Engineer: The target is the putative phosphotransferase enzyme IIB component SgcB from Escherichia coli.

Target sequence: MKKILVACGTGMSTSTMIAHKLQEFLTEQGISATTAQCCLNEIPLNCNGMDLIVTSMRTNSDYGIPTLNGAALLTGINDDALKQQIKALLTQ

Starting binder: PPFFTKKQIRALLRKVYDGGDDETKRRLYEALKQFGLEDYYDHFFEEVKTKEQLEKFIDFILARA

The predicted pose of the binder on its target:
Amino acid sequence: MKKILVACGTGMSTSTMIAHKLQEFLTEQGISATTAQCCLNEIPLNCNGMDLIVTSMRTNSDYGIPTLNGAALLTGINDDALKQQIKALLTQ
Amino acid sequence: PPFFTKKQIRALLRKVYDGGDDETKRRLYEALKQFGLEDYYDHFFEEVKTKEQLEKFIDFILARA
């Protein structure tokens, strides 16, 4: 069971939409995962034990856990590349 | 702070795509921020490479502005 933290800059609706798209993709790929959500400033409090962090925007912080900008899941722009990165990180 | 219309956001996105200067990029950020869409600013620069992607991004932003 993989654990993914979804974080957004301003509102929880963006992270909820990302979490939904992410779970849809992972279910298609047969990858068992759970998601948790927080604001960007709460990542340090919530990231311990997570396998992946997916944000709504670019972050410059190093949390010690792989971190990706998940905006492509919502825009549909270059989302295939993002999905391949997520799959690779979660199946290694 | 300036009030930005949907027409102005479209124009800013196209101008920055065509090679906008720092002032135009700053105005784009402020326009996106006006509608709570500033989180997508980095995605625009990182991933929008073709005219088809630009139009898709514009449609995405304007549907939410």

Analyst: Every structure and binding outcome here is predicted, not measured.

Engineer: True or false: the binder substitutions p.His43Ile and p.Gln53Thr would cost it some binding.

Analyst: True, predicted binding falls sharply. In binder helix 3, His43 rests against target Ala71, Ala72 and Thr75 and hydrogen-bonds to that threonine, which isoleucine's side chain cannot do. Binder Gln53, in helix 4, touches target Ile77. The variant has no reliable placement, and either substitution could be responsible.

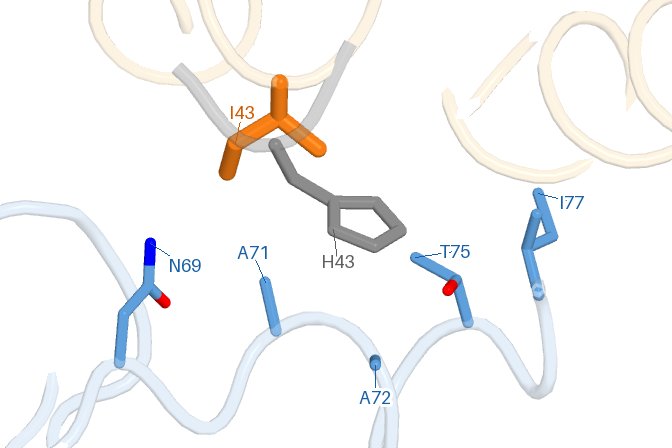
Substitution p.His43Ile near target Ala71, Ala72 and Thr75, with the old side chain gray, the new orange and target residues blue. Here and below, any dashes link polar atoms that lie close in one sampled model; the text counts only contacts that most of the models share.

Engineer: Statement: p.Tyr40Phe with p.His43Ala would impair recognition. True?

Analyst: True, modelled recognition is badly impaired. In helix 3, binder Phe40 keeps tyrosine's contacts with target Ala71, Leu74 and Thr75, but binder Ala43 only grazes target Ala71 and loses the hydrogen bond. That suggests the missing histidine matters, though contacts also shift elsewhere.

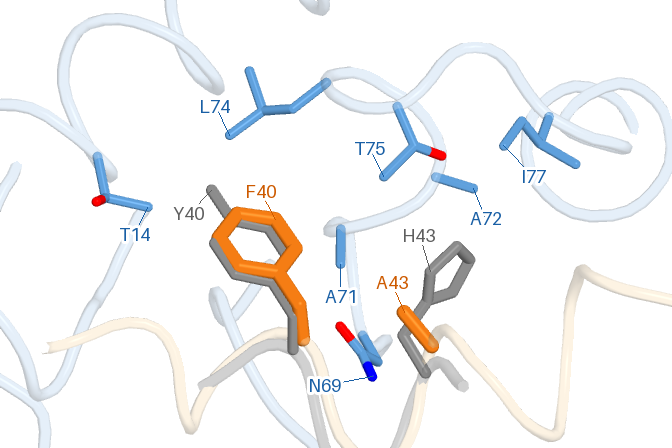
Substitutions p.Tyr40Phe and p.His43Ala near target Ala71, Leu74 and Thr75.

Engineer: What's the verdict on p.His43Trp with p.Phe60Gln?

Analyst: Unfavourable, with far weaker predicted binding. No dependable binding arrangement emerges. Tryptophan may be too bulky for histidine's site, while polar glutamine replaces a helix 4 ring that covers target Leu74 and Thr75.

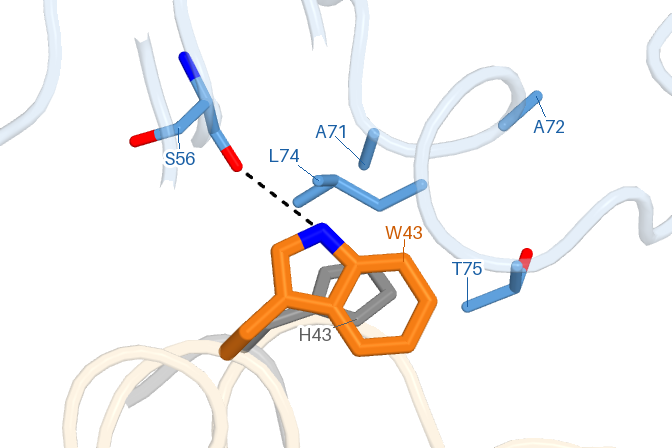
Substitution p.His43Trp near target Ala71 and Thr75, with the old binder overlaid on the new pose.

Engineer: Should p.Glu38His with p.His43Leu be considered a gain-of-binding variant?

Analyst: No, it is predicted to lose heavily, and its position on the target is uncertain. Binder Glu38, in helix 3, only brushes target Thr10, so losing binder His43 is the likelier cause.

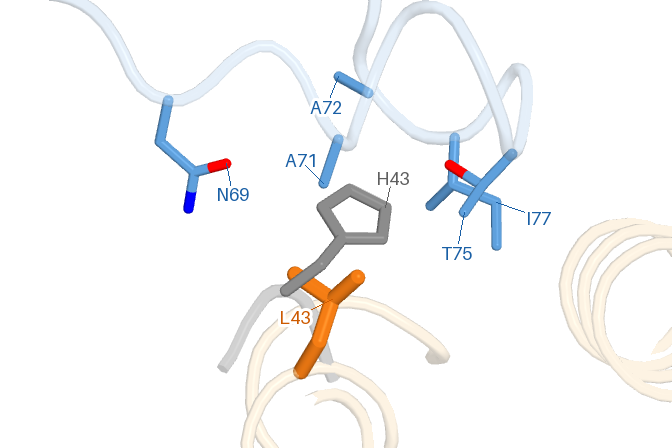
Substitution p.His43Leu near target Ala71, Ala72 and Thr75.

Engineer: True or false: p.Lys56Val with p.Phe57Glu would cost some binding.

Analyst: True, the computed loss is large. Both original helix 4 residues lie against target Ile77, and the lysine hydrogen-bonds to the backbone of target Gly76. The variant finds no convincing fit, perhaps because a charge now faces that hydrophobic isoleucine.

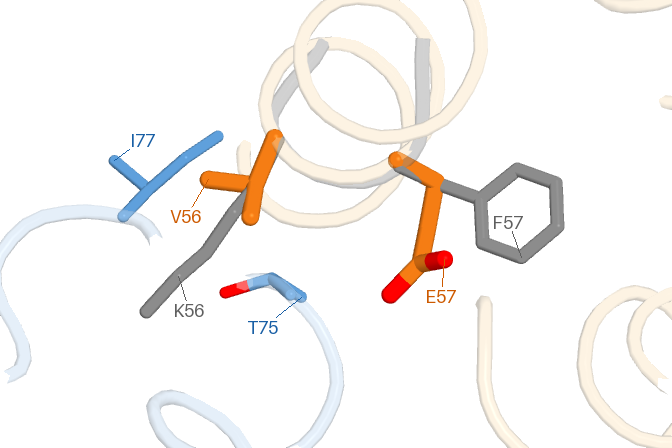
Substitutions p.Lys56Val and p.Phe57Glu near target Thr75 and Ile77, with the old binder overlaid on the new pose.

Engineer: Statement: p.Glu46Asp would impair recognition. True?

Analyst: Not true; predicted recognition improves, and this replaces the starting design as the reference. The shorter helix 3 acid stops packing against target Arg58 but keeps their salt bridge, and binder Asp42 gains its own. Shortening may let both acids share the arginine's positive charge.

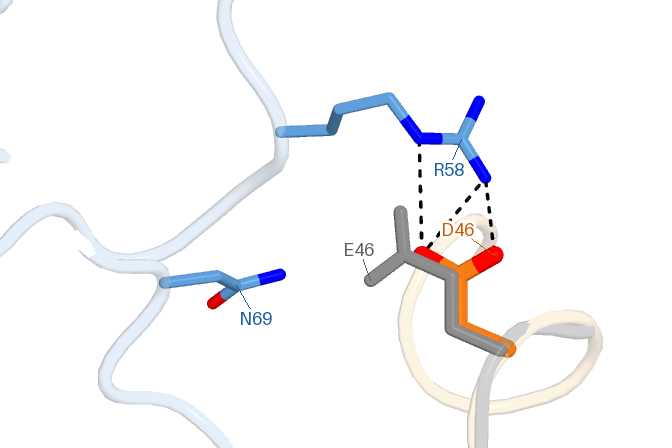
Substitution p.Glu46Asp near target Arg58 and Asn69.

Engineer: What's the verdict on p.Asp42Ile?

Analyst: Unfavourable, with much weaker binding expected. Binder Asp42, in helix 3, lies against target Arg58 and pairs with its charge. Isoleucine cannot form that salt bridge, which plausibly explains why the binder no longer docks reliably.

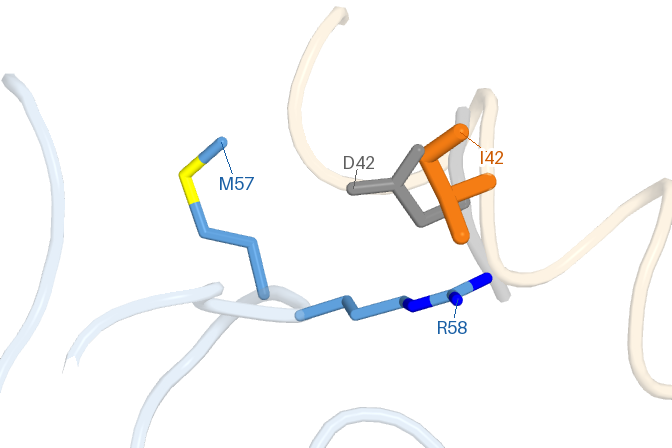
Substitution p.Asp42Ile near target Met57 and Arg58.

Engineer: Should p.Leu13Met with p.Tyr40Met count as gain-of-binding?

Analyst: No, the prediction is about neutral, so the reference stays. Binder position 13, in helix 1, makes no lasting contact either way. Binder Met40 keeps target Ala71 and Leu74 and trades target Thr75 for Thr14, suggesting that a flexible hydrophobic chain can stand in for the ring.

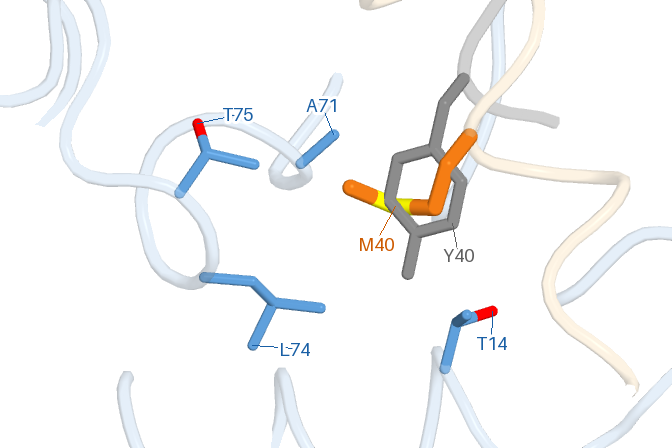
Substitution p.Tyr40Met near target Thr14, Ala71 and Leu74.

Engineer: True or false: p.Glu47Asn would cost some binding.

Analyst: False; modelled binding is retained, though the substitution is not carried forward. Both helix 3 residues hydrogen-bond to target Asn78, and asparagine also nestles against it. A charge seems unnecessary here.

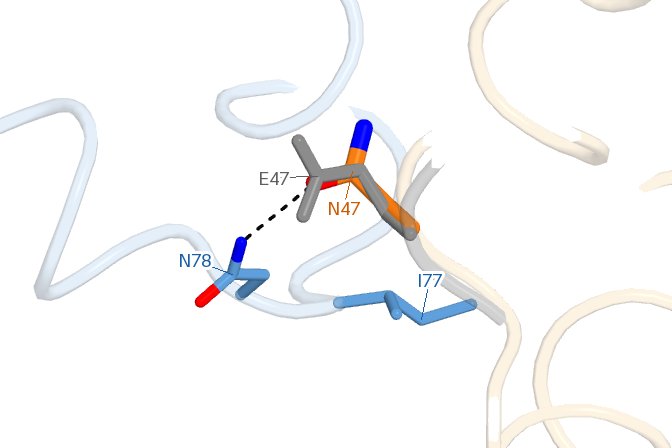
Substitution p.Glu47Asn near target Ile77 and Asn78.

Engineer: What's the verdict on p.Glu38Ser with p.Asp39Met?

Analyst: Unfavourable, with weaker predicted binding. In helix 3, binder Asp39 hydrogen-bonds to target Ser56 and the backbone of target Gly9 and Thr10. Methionine keeps only the contact with target Met57. Binder Ser38 loses glutamate's faint touch on target Thr10, and binder Asp42 loses its salt bridge. The missing hydrogen bonds probably matter, but this round cannot separate the substitutions.

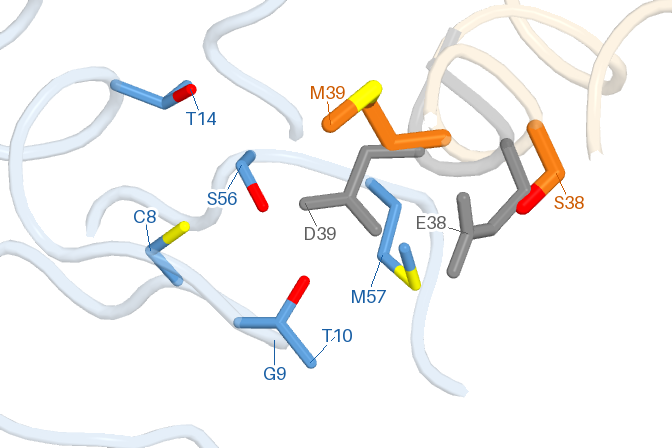
Substitutions p.Glu38Ser and p.Asp39Met near target Gly9, Thr10 and Ser56.

Engineer: Should p.Arg10Glu with p.Asp59Asn be considered gain-of-binding?

Analyst: No, computed binding is about the same, and neither is kept. These positions, in binder helices 1 and 4, have no stable target contact before or after, which may be why their charges matter little.

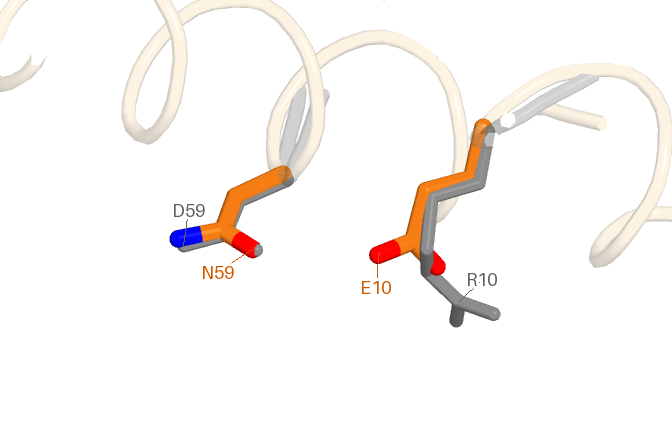
Substitutions p.Arg10Glu and p.Asp59Asn, with no target residue close enough to draw.

Engineer: True or false: p.Asp42Glu with p.Phe57Leu would cost some binding.

Analyst: True, a large loss is predicted. Yet binder Glu42 still forms a salt bridge with target Arg58, though without the packing, and binder Leu57 still meets target Ile77. Elsewhere, binder Asp39 loses its bond to target Gly9, and binder Tyr40 leaves target Leu74. The longer acid might displace helix 3, but the contacts don't settle the cause.

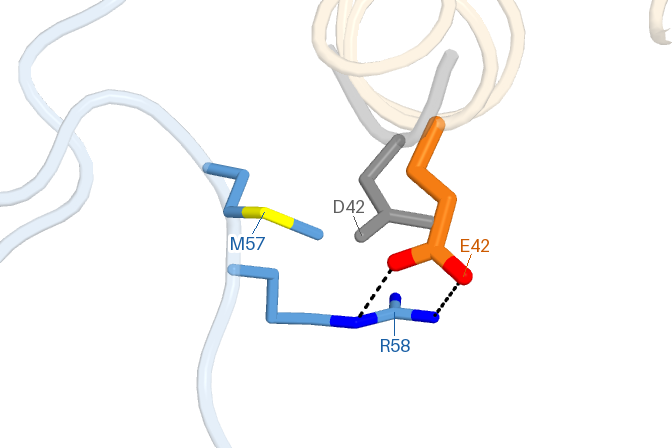
Substitution p.Asp42Glu near target Met57 and Arg58.

Engineer: Statement: p.Pro1Gln with p.Tyr40Phe would impair recognition. True?

Analyst: Not true; recognition is expected to improve, and both join the reference. Binder position 1, in a loop, has no persistent contact either way. Binder Phe40 keeps target Ala71, Leu74 and Thr75 and adds target Thr14. Dropping the hydroxyl may suit this largely nonpolar patch, although that change is not isolated. The result also points to p.His43Ala as the problem in round two.

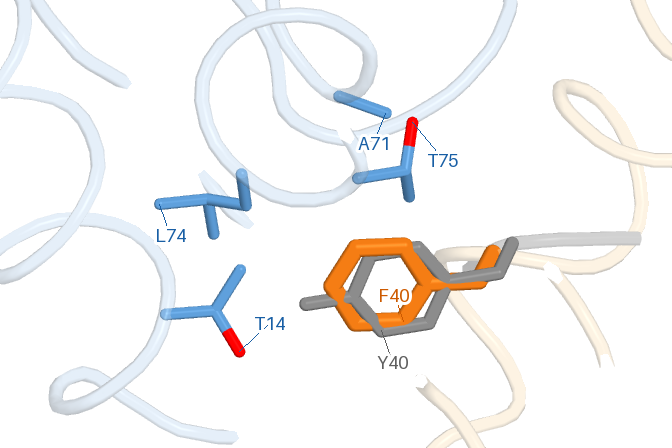
Substitution p.Tyr40Phe near target Thr14, Ala71, Leu74 and Thr75.

Engineer: What's the verdict on p.Phe45Glu with p.Gln53Asp?

Analyst: Mildly favourable: predicted binding improves slightly, making this the reference. In helix 3, binder Phe45 has no regular partner, whereas glutamate forms a salt bridge with target Arg58. Binder Asp53 stays against target Ile77 but loses glutamine's hydrogen bond to target Asn78. The new charge pair may just outweigh this and other lost contacts.

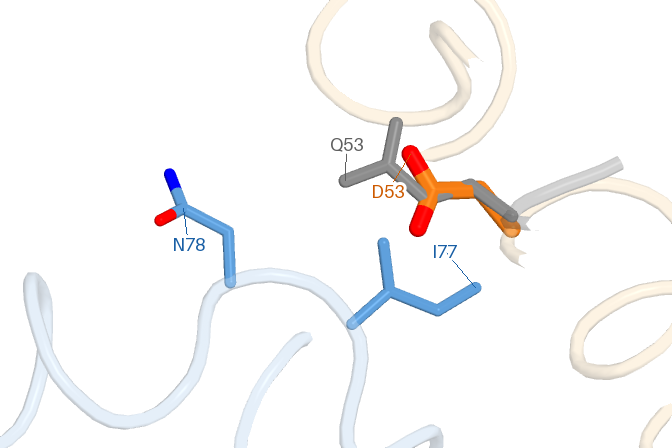
Substitution p.Gln53Asp near target Ile77 and Asn78.

Engineer: On this reference, should p.Glu47Asn count as gain-of-binding?

Analyst: No, it is again neutral in the predictions and is not kept. Asparagine preserves the hydrogen bond to target Asn78 and adds packing there, while binder Val48 reaches target Ile77, without evident benefit.

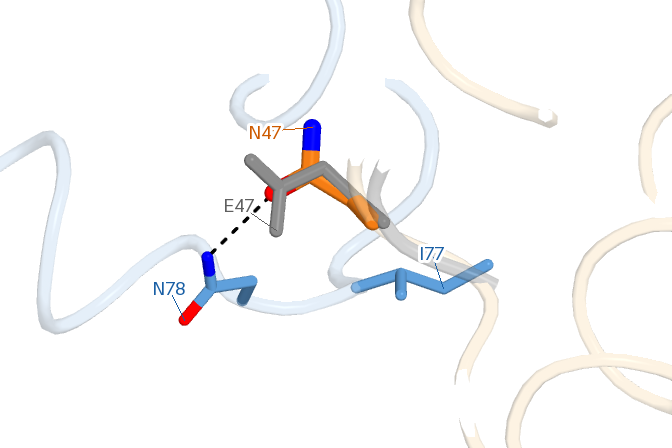
Substitution p.Glu47Asn beside target Ile77 and Asn78.

Engineer: True or false: p.Phe57Ile would cost some binding.

Analyst: False; computed binding holds about steady, and the reference stays. Isoleucine keeps the helix 4 contact with target Ile77 while giving up target Thr75. A nonaromatic hydrophobic residue apparently suffices, hinting that p.Asp42Glu hurts more than p.Phe57Leu in their shared round.

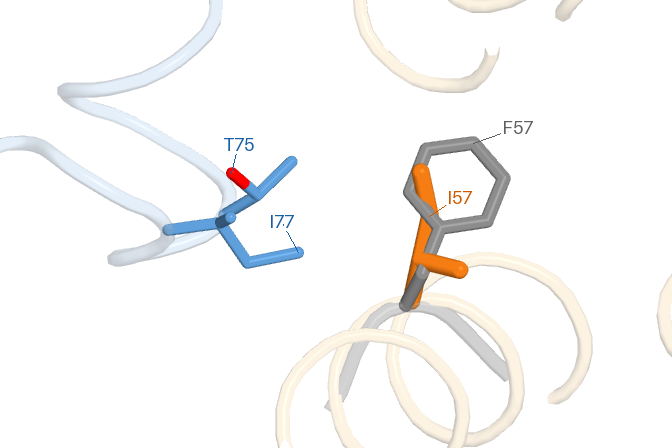
Substitution p.Phe57Ile near target Thr75 and Ile77.

Engineer: Which design is best overall?

Analyst: The one carrying p.Pro1Gln, p.Tyr40Phe, p.Phe45Glu, p.Glu46Asp and p.Gln53Asp. It is predicted to bind far better than the start, with a confidently modelled interface.

Its sequence: QPFFTKKQIRALLRKVYDGGDDETKRRLYEALKQFGLEDFYDHFEDEVKTKEDLEKFIDFILARA

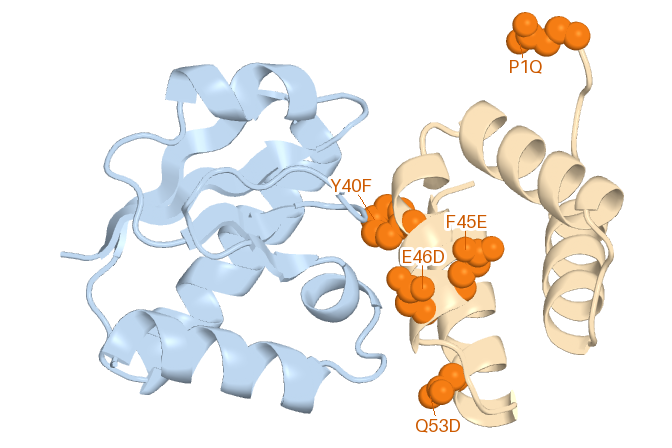
The final complex, with the target pale blue, the binder pale orange and side chains differing from the start as orange spheres.

Engineer: What does this target want from a binder?

Analyst: The predictions favour acids around target Arg58: binder Asp42, the shorter Asp46 and possibly Glu45. They also favour binder Asp39 for hydrogen bonds to target Gly9, Thr10 and Ser56, and binder His43 against target Thr75. Every variant lacking that histidine fares far worse, though each carries another substitution.

The target patch around Ala71, Leu74, Thr75 and Ile77 appears to want hydrophobic partners: phenylalanine at binder positions 40, 57 and 60, with methionine tolerated at 40 and isoleucine at 57. Binder position 47 accepts glutamate or asparagine opposite target Asn78.

The predictions argue against isoleucine at binder position 42. From paired substitutions only, they also discourage replacing binder Asp39 or His43, lengthening binder Asp42, and putting charged or polar side chains at binder positions 57 and 60.